Researcher: A loop aspartate sits beside a hydrophobic patch on our target, a 4-fold beta flower protein from Pseudomonadota. The binder is a nanobody, and both chains are numbered sequentially, without an antibody scheme.

The target, possibly one domain of the protein: MRAAFLMIALVTTFAPAYAAQEISLFSSSGEAVAYVAVDDDLTIYLWEGKPVAYLVPINDTEFNVFSFEGTHLGWFVSGLLRDHEGNAACAVKGAISMTNLEGLKGLKELKPLKGLKELTPLRPLFSSTWSQVPCEGLLQQ

The starting nanobody: QVQLVETGGGLVQPGGSLRLSCTASGFSSRIVVATWYRQAPGKQRELVAVILGGDGITNYTDSVRGRFTISRDNTKNMVYLQMNSLKPEDTAVYYCNVYGNKSWGQGTQVTVSS

Predicted complex (target, then binder):
Amino acid sequence: MRAAFLMIALVTTFAPAYAAQEISLFSSSGEAVAYVAVDDDLTIYLWEGKPVAYLVPINDTEFNVFSFEGTHLGWFVSGLLRDHEGNAACAVKGAISMTNLEGLKGLKELKPLKGLKELTPLRPLFSSTWSQVPCEGLLQQ
Amino acid sequence: QVQLVETGGGLVQPGGSLRLSCTASGFSSRIVVATWYRQAPGKQRELVAVILGGDGITNYTDSVRGRFTISRDNTKNMVYLQMNSLKPEDTAVYYCNVYGNKSWGQGTQVTVSS
């Protein structure tokens, strides 16, 4: 009778479980590149754990996006993170037709202090066009 | 200042359904982010569901995905958790919270047993 081989199966269950507090952000290619940590002051982390931006509510459905230096990066509206031309750079699952399997997230780094926020620019018309700036590029400006 | 009141818990058989409600009274801001947590006896409080901004921006812990649905109604300052296909492992006290609030309500007991 073999009871010892059940202990080996416990080692193979390292598949990541999504924390319900995190909302993944995907590039136009369908790769998960960042996420919103909703219980962490709406902080946006890159997948490797670097804090790069945060959301500030405009109203009950729409958000401004700021870097930690206080630069306005764009708007998060209807599951799309849009640049200053109104084009989509990042998408939540369900706002894009195909998404790849999400990999393991890196360990979160310590957040910097928030810098003084710049004045929010005039909001453009939003489009269905992908931004020329990739999701990670926009988030790191 | 803000009072969170959870209702809708109770005793239900496995496979049954319950709808939890959360009222955020005394809250002058719009509900932008809302969460449901649960705590089973002897365990730490765990996050169950989150809703962020616009409709359909949600996430769930794996054990409830496809069975539970979080929603909100800002005309009534209410948050809901529709719980379907309930299992004994869902037995817990359920708590809601909203962005910008740091205190907890009393919670509502959900008990799933034959």

Modeller: Every structure and outcome here is computed, not measured. That aspartate is target D60, contacted by binder R30, V32, R72 and N74. The patch includes target I23, F63 and F76. Each mutant is compared with its parent, the best design so far.

Researcher: Tell me whether these binder edits affect binding: R to S at position 30, G to K at 54 and Y to K at 99.

Modeller: They seem to: predicted binding weakens sharply, and no reliable complex emerges. In the parent, R30 lies against target D60, G54 grazes D60 and T61, and Y99 covers L42 and P57. Lysine may be a poor substitute on that nonpolar surface, but the edits can't be separated.

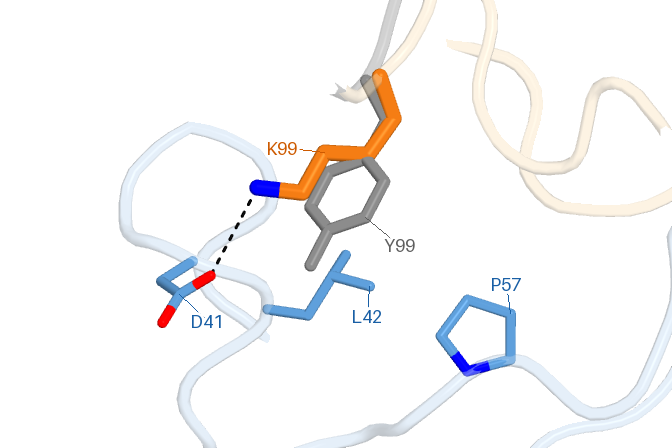
Y to K at 99 near target L42 and P57, with the old side chain gray, the new orange and target residues blue. Only one of the repeated predictions is pictured each time, with dashes for its possible hydrogen bonds; a bond that most other predictions lack is treated as absent in the text.

Researcher: Predict how complex formation responds to I to A at position 31, G to L at 53 and I to Y at 57.

Modeller: It is predicted to be strongly disfavoured, with no dependable placement. I31 and G53 only brush the target, whereas I57 rests on its I23, F76 and G79. A larger, more polar tyrosine might fit badly there.

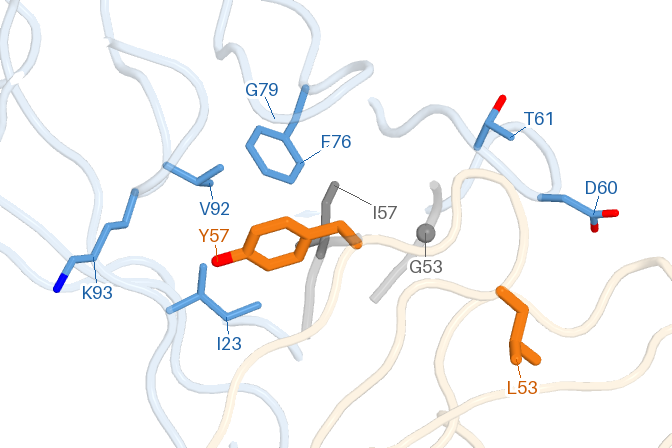
I to Y at 57 and G to L at 53, with target I23, D60, T61 and F76.

Researcher: I need a binder at least as good as the parent. Does G to L at position 56 clear that bar?

Modeller: Yes, and it is predicted to surpass it. This CDR2 glycine makes no lasting contact, while leucine reaches target S78, probably burying extra surface. This mutant becomes the parent.

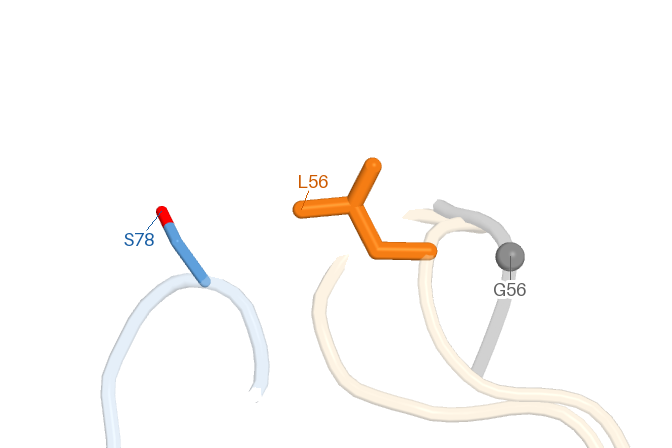
G to L at 56, with target S78.

Researcher: Assuming it were built, would a mutant with S to T at position 28 and I to T at 57 beat the parent?

Modeller: Probably not; it is expected to fall short. Neither residue at 28 holds a contact. T57 keeps target F76 but loses I23. Binder L56 also leaves target S78 and binder N59 stops packing on A20, though binder N74 gains contact with D60.

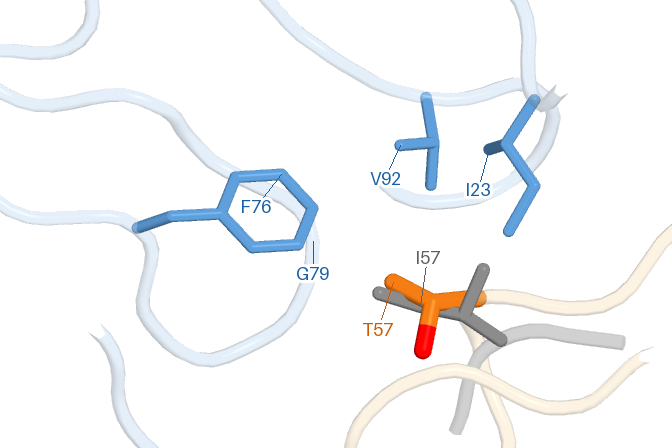
I to T at 57, with target I23 and F76.

Researcher: Is binding better after L to F at position 56 and I to N at 57, or not?

Modeller: It's worse, by prediction. F56 meets target G94 instead of S78, and polar N57 keeps F76 but loses I23. Binder V33 trades target L42 and F63 for V38, and binder Y99 loses P57, suggesting a shifted fit.

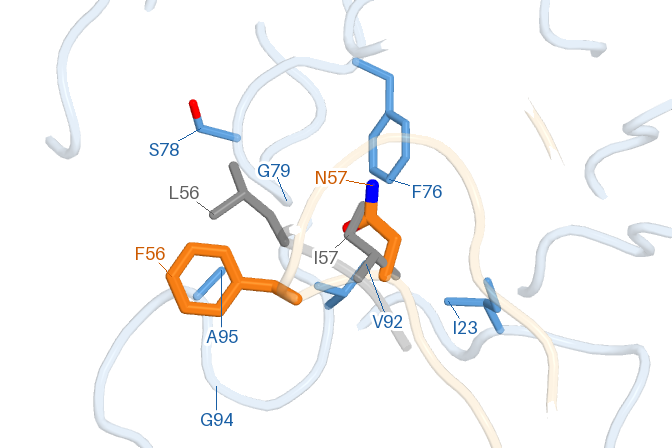
L to F at 56 and I to N at 57, with target I23, F76, S78 and G94.

Researcher: Tell me whether I to T at position 57 affects binding on its own.

Modeller: It seems to: modelled binding weakens. Threonine touches target F76 and V92 but gives up I23, and binder L56 again loses S78. Both side chains are beta-branched, so isoleucine's extra nonpolar reach is probably what counts.

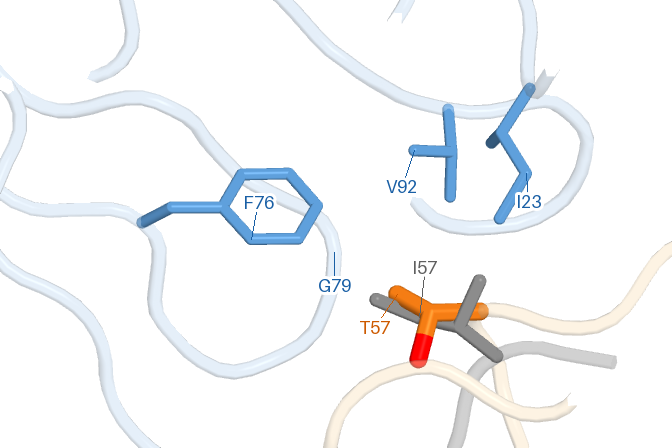
I to T at 57, with target I23, F76 and V92.

Researcher: Predict the effect on the complex of V to F at position 32, L to I at 52 and L to H at 56.

Modeller: Its formation is predicted to be heavily disfavoured. F32 keeps target P57 and D60 but swaps F63 for N59. I52 retains I23 and F63 and adds V38, while H56 only skims S78. Binder Y99 loses P57, and binder N59 loses A20. The ring at 32 may be too bulky, though it isn't tested alone.

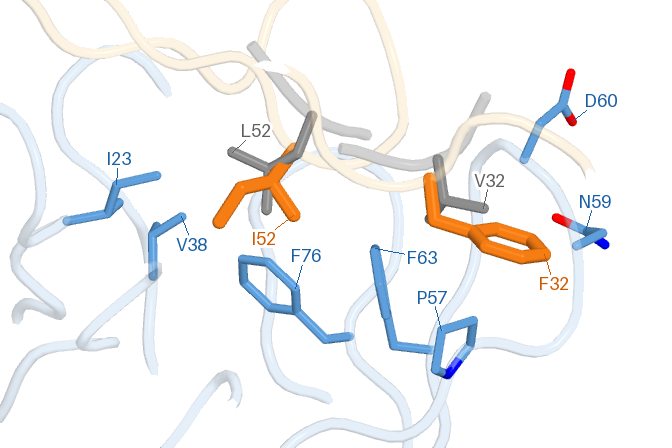
V to F at 32 and L to I at 52, with target I23, V38, P57 and F63.

Researcher: Does a mutant with G to N at position 53, G to L at 54 and L to K at 56 at least match the parent?

Modeller: No, it is predicted to fall far short, without a credible bound arrangement. The parent's glycines sit lightly against target D60 and T61, and L56 covers S78. Replacing all three may reshape CDR2.

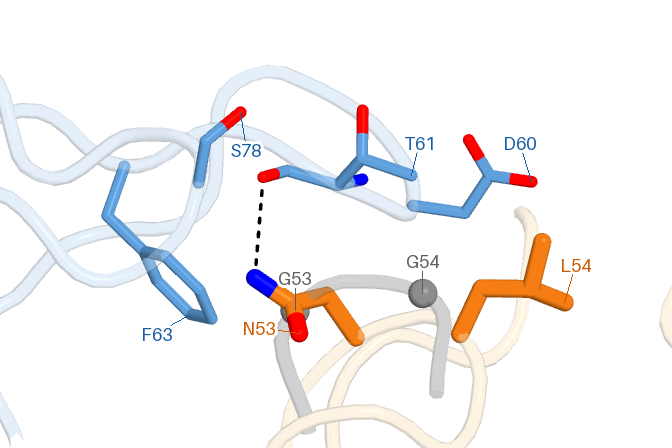
G to N at 53 and G to L at 54, with target D60, T61 and F63.

Researcher: Would R to N at position 30, L to R at 52 and G to A at 53 beat the parent?

Modeller: Probably not; it is expected to be much worse, and its placement is uncertain. R30 normally meets target D60, G53 grazes that loop, and L52 lies on I23 and F63. Putting a charge on those hydrophobic residues is one plausible cost.

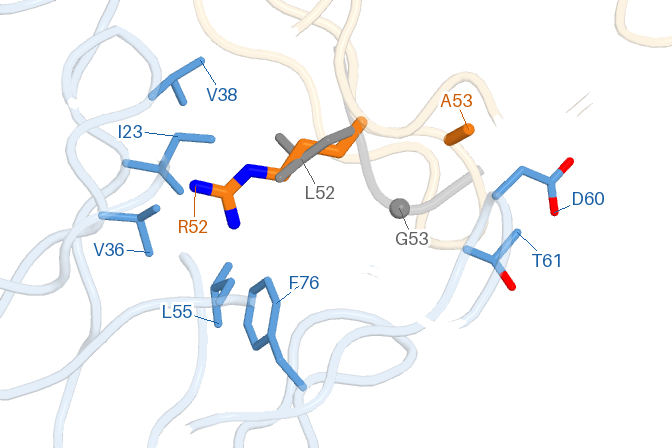
L to R at 52 and G to A at 53, laid onto the parent's pose, with target I23, V38 and D60.

Researcher: Is binding better after V to P at position 33, G to R at 53 and L to M at 56?

Modeller: No, far worse in the prediction, with no trustworthy complex. The parent's V33 touches target L42 and F63, G53 brushes F63, and L56 meets S78. Proline could distort the backbone, or arginine could be hard to bury.

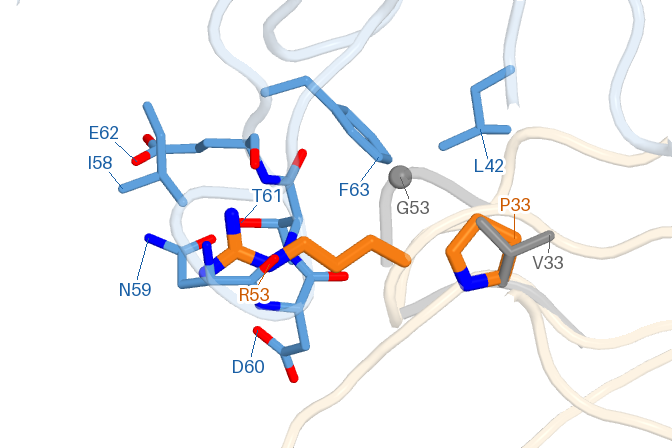
V to P at 33 and G to R at 53, laid onto the parent's pose, with target L42, D60 and F63.

Researcher: Tell me whether S to T at position 28 with V to P at 32 affects binding.

Modeller: It seems to: predicted binding improves, so both edits carry forward. Position 28 still has no lasting contact, and P32 touches target P57, D60 and F63 just as valine does. Those contacts don't explain the gain. Proline might stiffen CDR1, but neither edit is isolated.

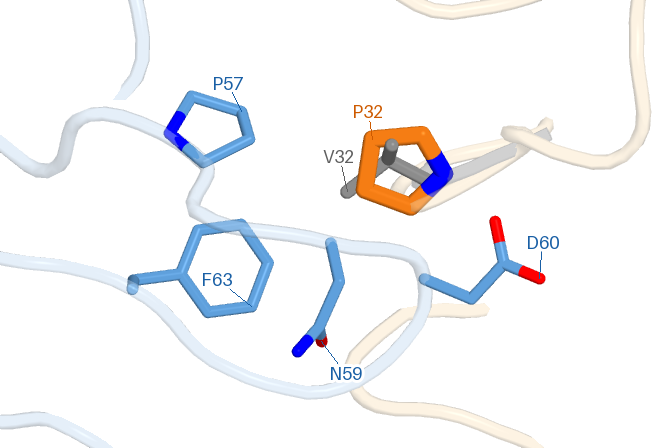
V to P at 32, with target P57, D60 and F63.

Researcher: Predict what R to K at position 30 and G to L at 54 do to complex formation.

Modeller: It is predicted to be disfavoured. In this parent, R30 hydrogen-bonds to the backbone of target P57 and I58, and G54 makes a backbone-to-backbone hydrogen bond with D60. Both give way to simple packing, K30 on D60 and L54 on T61. Glycine may allow a backbone shape that leucine resists.

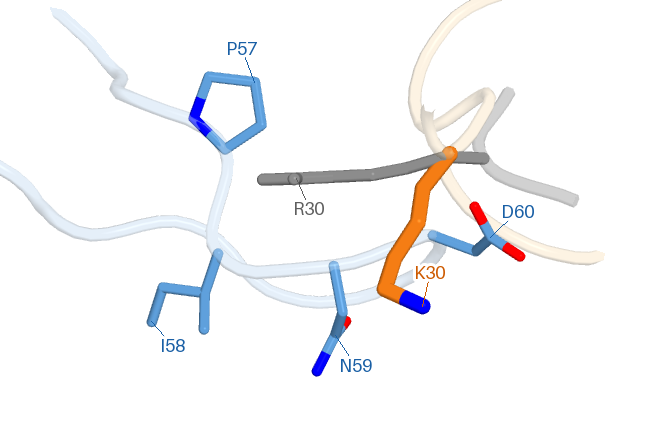
R to K at 30, with target P57, I58 and D60.

Researcher: I need at least the parent's binding. Do I to K at position 31, T to S at 35 and N to L at 59 deliver?

Modeller: No, the mutant is expected to fall far short, and no convincing pose appears. In the parent, I31's backbone bonds to target D60 and T35 grazes V38. Binder N59 hydrogen-bonds to the backbone of target A19 and E22, which leucine's side chain cannot do. That may contribute.

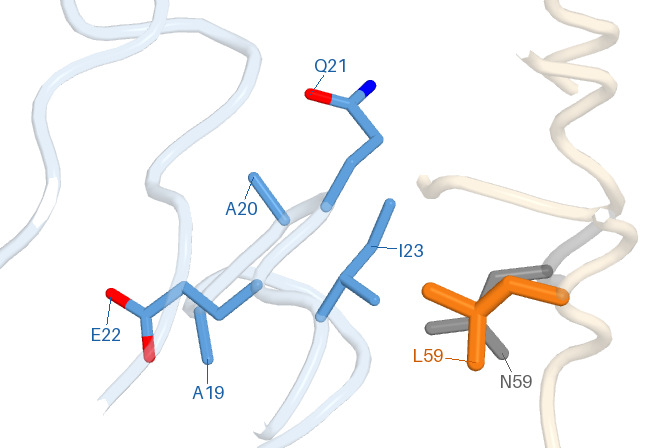
N to L at 59, with target A19, A20, E22 and I23.

Researcher: If built, would the mutant with P to L at position 32 beat the parent?

Modeller: Probably not; it is predicted to be much weaker. Leucine keeps target P57 and F63 but loses D60. Binder V33 loses L42 and F63, binder V50 loses V38, and binder R65 nears the like-charged target K93. With valine also tolerated, this spot seems to want a compact residue.

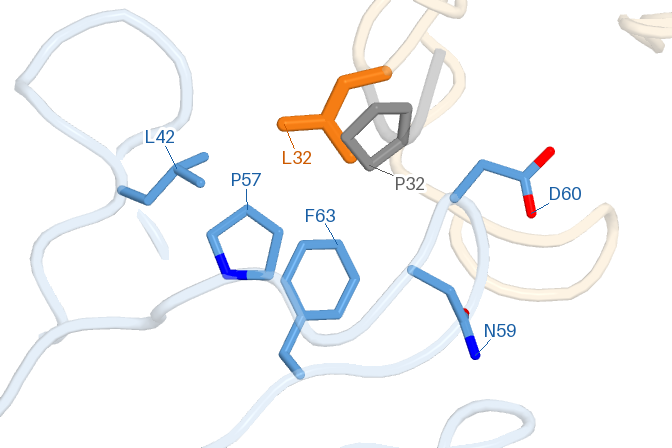
P to L at 32, with target P57, D60 and F63.

Researcher: Is binding better after S to K at position 29, T to I at 35 and I to W at 57?

Modeller: No, it's computed to be far worse. K29 loses serine's faint touch on target D60, while I35 gains packing on V38 and D39. W57 leaves I23 and F76, resting on G79 and V92, and binder N59 loses its bond to target E22. Tryptophan may be too large to seat.

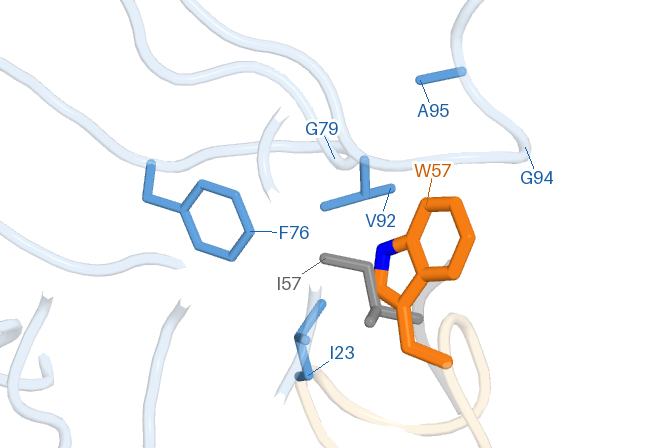
I to W at 57, with target I23, F76, G79 and V92.

Researcher: Tell me whether binding changes with R to S at position 30, G to M at 53 and K to D at 102.

Modeller: It seems to: predicted binding improves, and all three edits stay. Where glycine hardly reaches the target, flexible, nonpolar M53 packs against T61, F63, F76, V77 and S78. S30 trades arginine's hydrogen bonds for contact with target N59 and D60, and position 102 stays out of steady contact. Binder R72 gains a salt bridge to D60, while binder L52 loses F63. Methionine looks the likeliest contributor, though it isn't isolated.

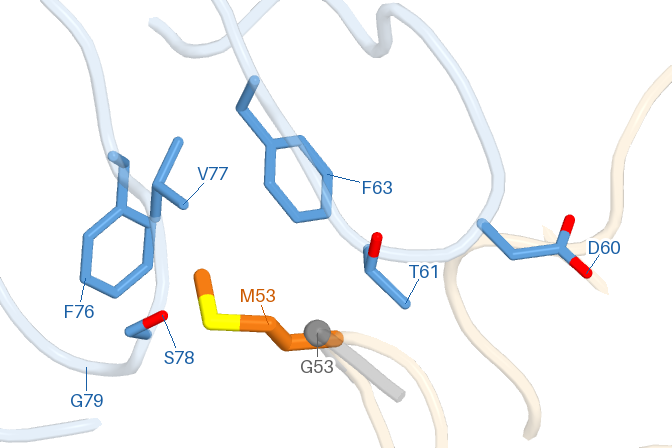
G to M at 53, with target T61, F63, F76, V77 and S78.

Researcher: Which design is best overall?

Modeller: That last mutant, carrying T28, S30, P32, M53, L56 and D102. Its modelled interface is confident, and it is predicted to bind far better than the start.

Its sequence: QVQLVETGGGLVQPGGSLRLSCTASGFTSSIPVATWYRQAPGKQRELVAVILMGDLITNYTDSVRGRFTISRDNTKNMVYLQMNSLKPEDTAVYYCNVYGNDSWGQGTQVTVSS

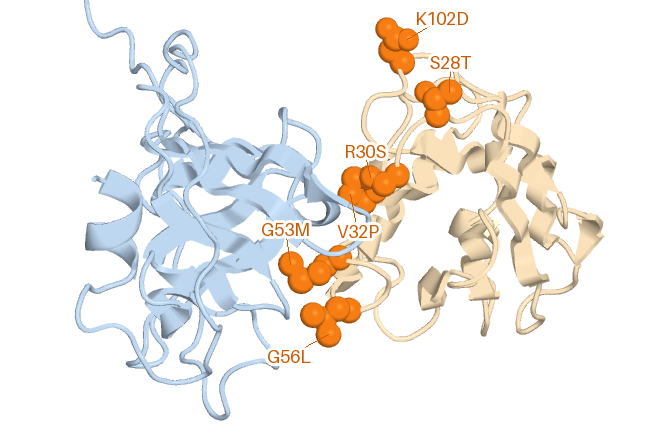
The final complex, with the target pale blue, the binder pale orange and side chains changed from the start as orange spheres.

Researcher: What does this target want from a binder?

Modeller: The predictions favour a nonpolar CDR2 face: binder L52 on target I23, M53 on F63 and F76, L56 on S78, and I57 on I23, F76 and V92. Compact binder P32 suits target P57 and F63, with V33 and Y99 packing nearby.

Around that face, they favour polar anchors. Target D60 takes backbone hydrogen bonds from binder I31 and G54 and a salt bridge from R72. Binder N59 bonds to the backbone of target A19, A20 and E22, and binder Y37 to D39.

They argue most clearly against leucine at binder position 32 and threonine at 57, each tested alone. Combined edits suggest also avoiding aromatics at those positions, replacing G54 or N59, and putting charges on the hydrophobic patch.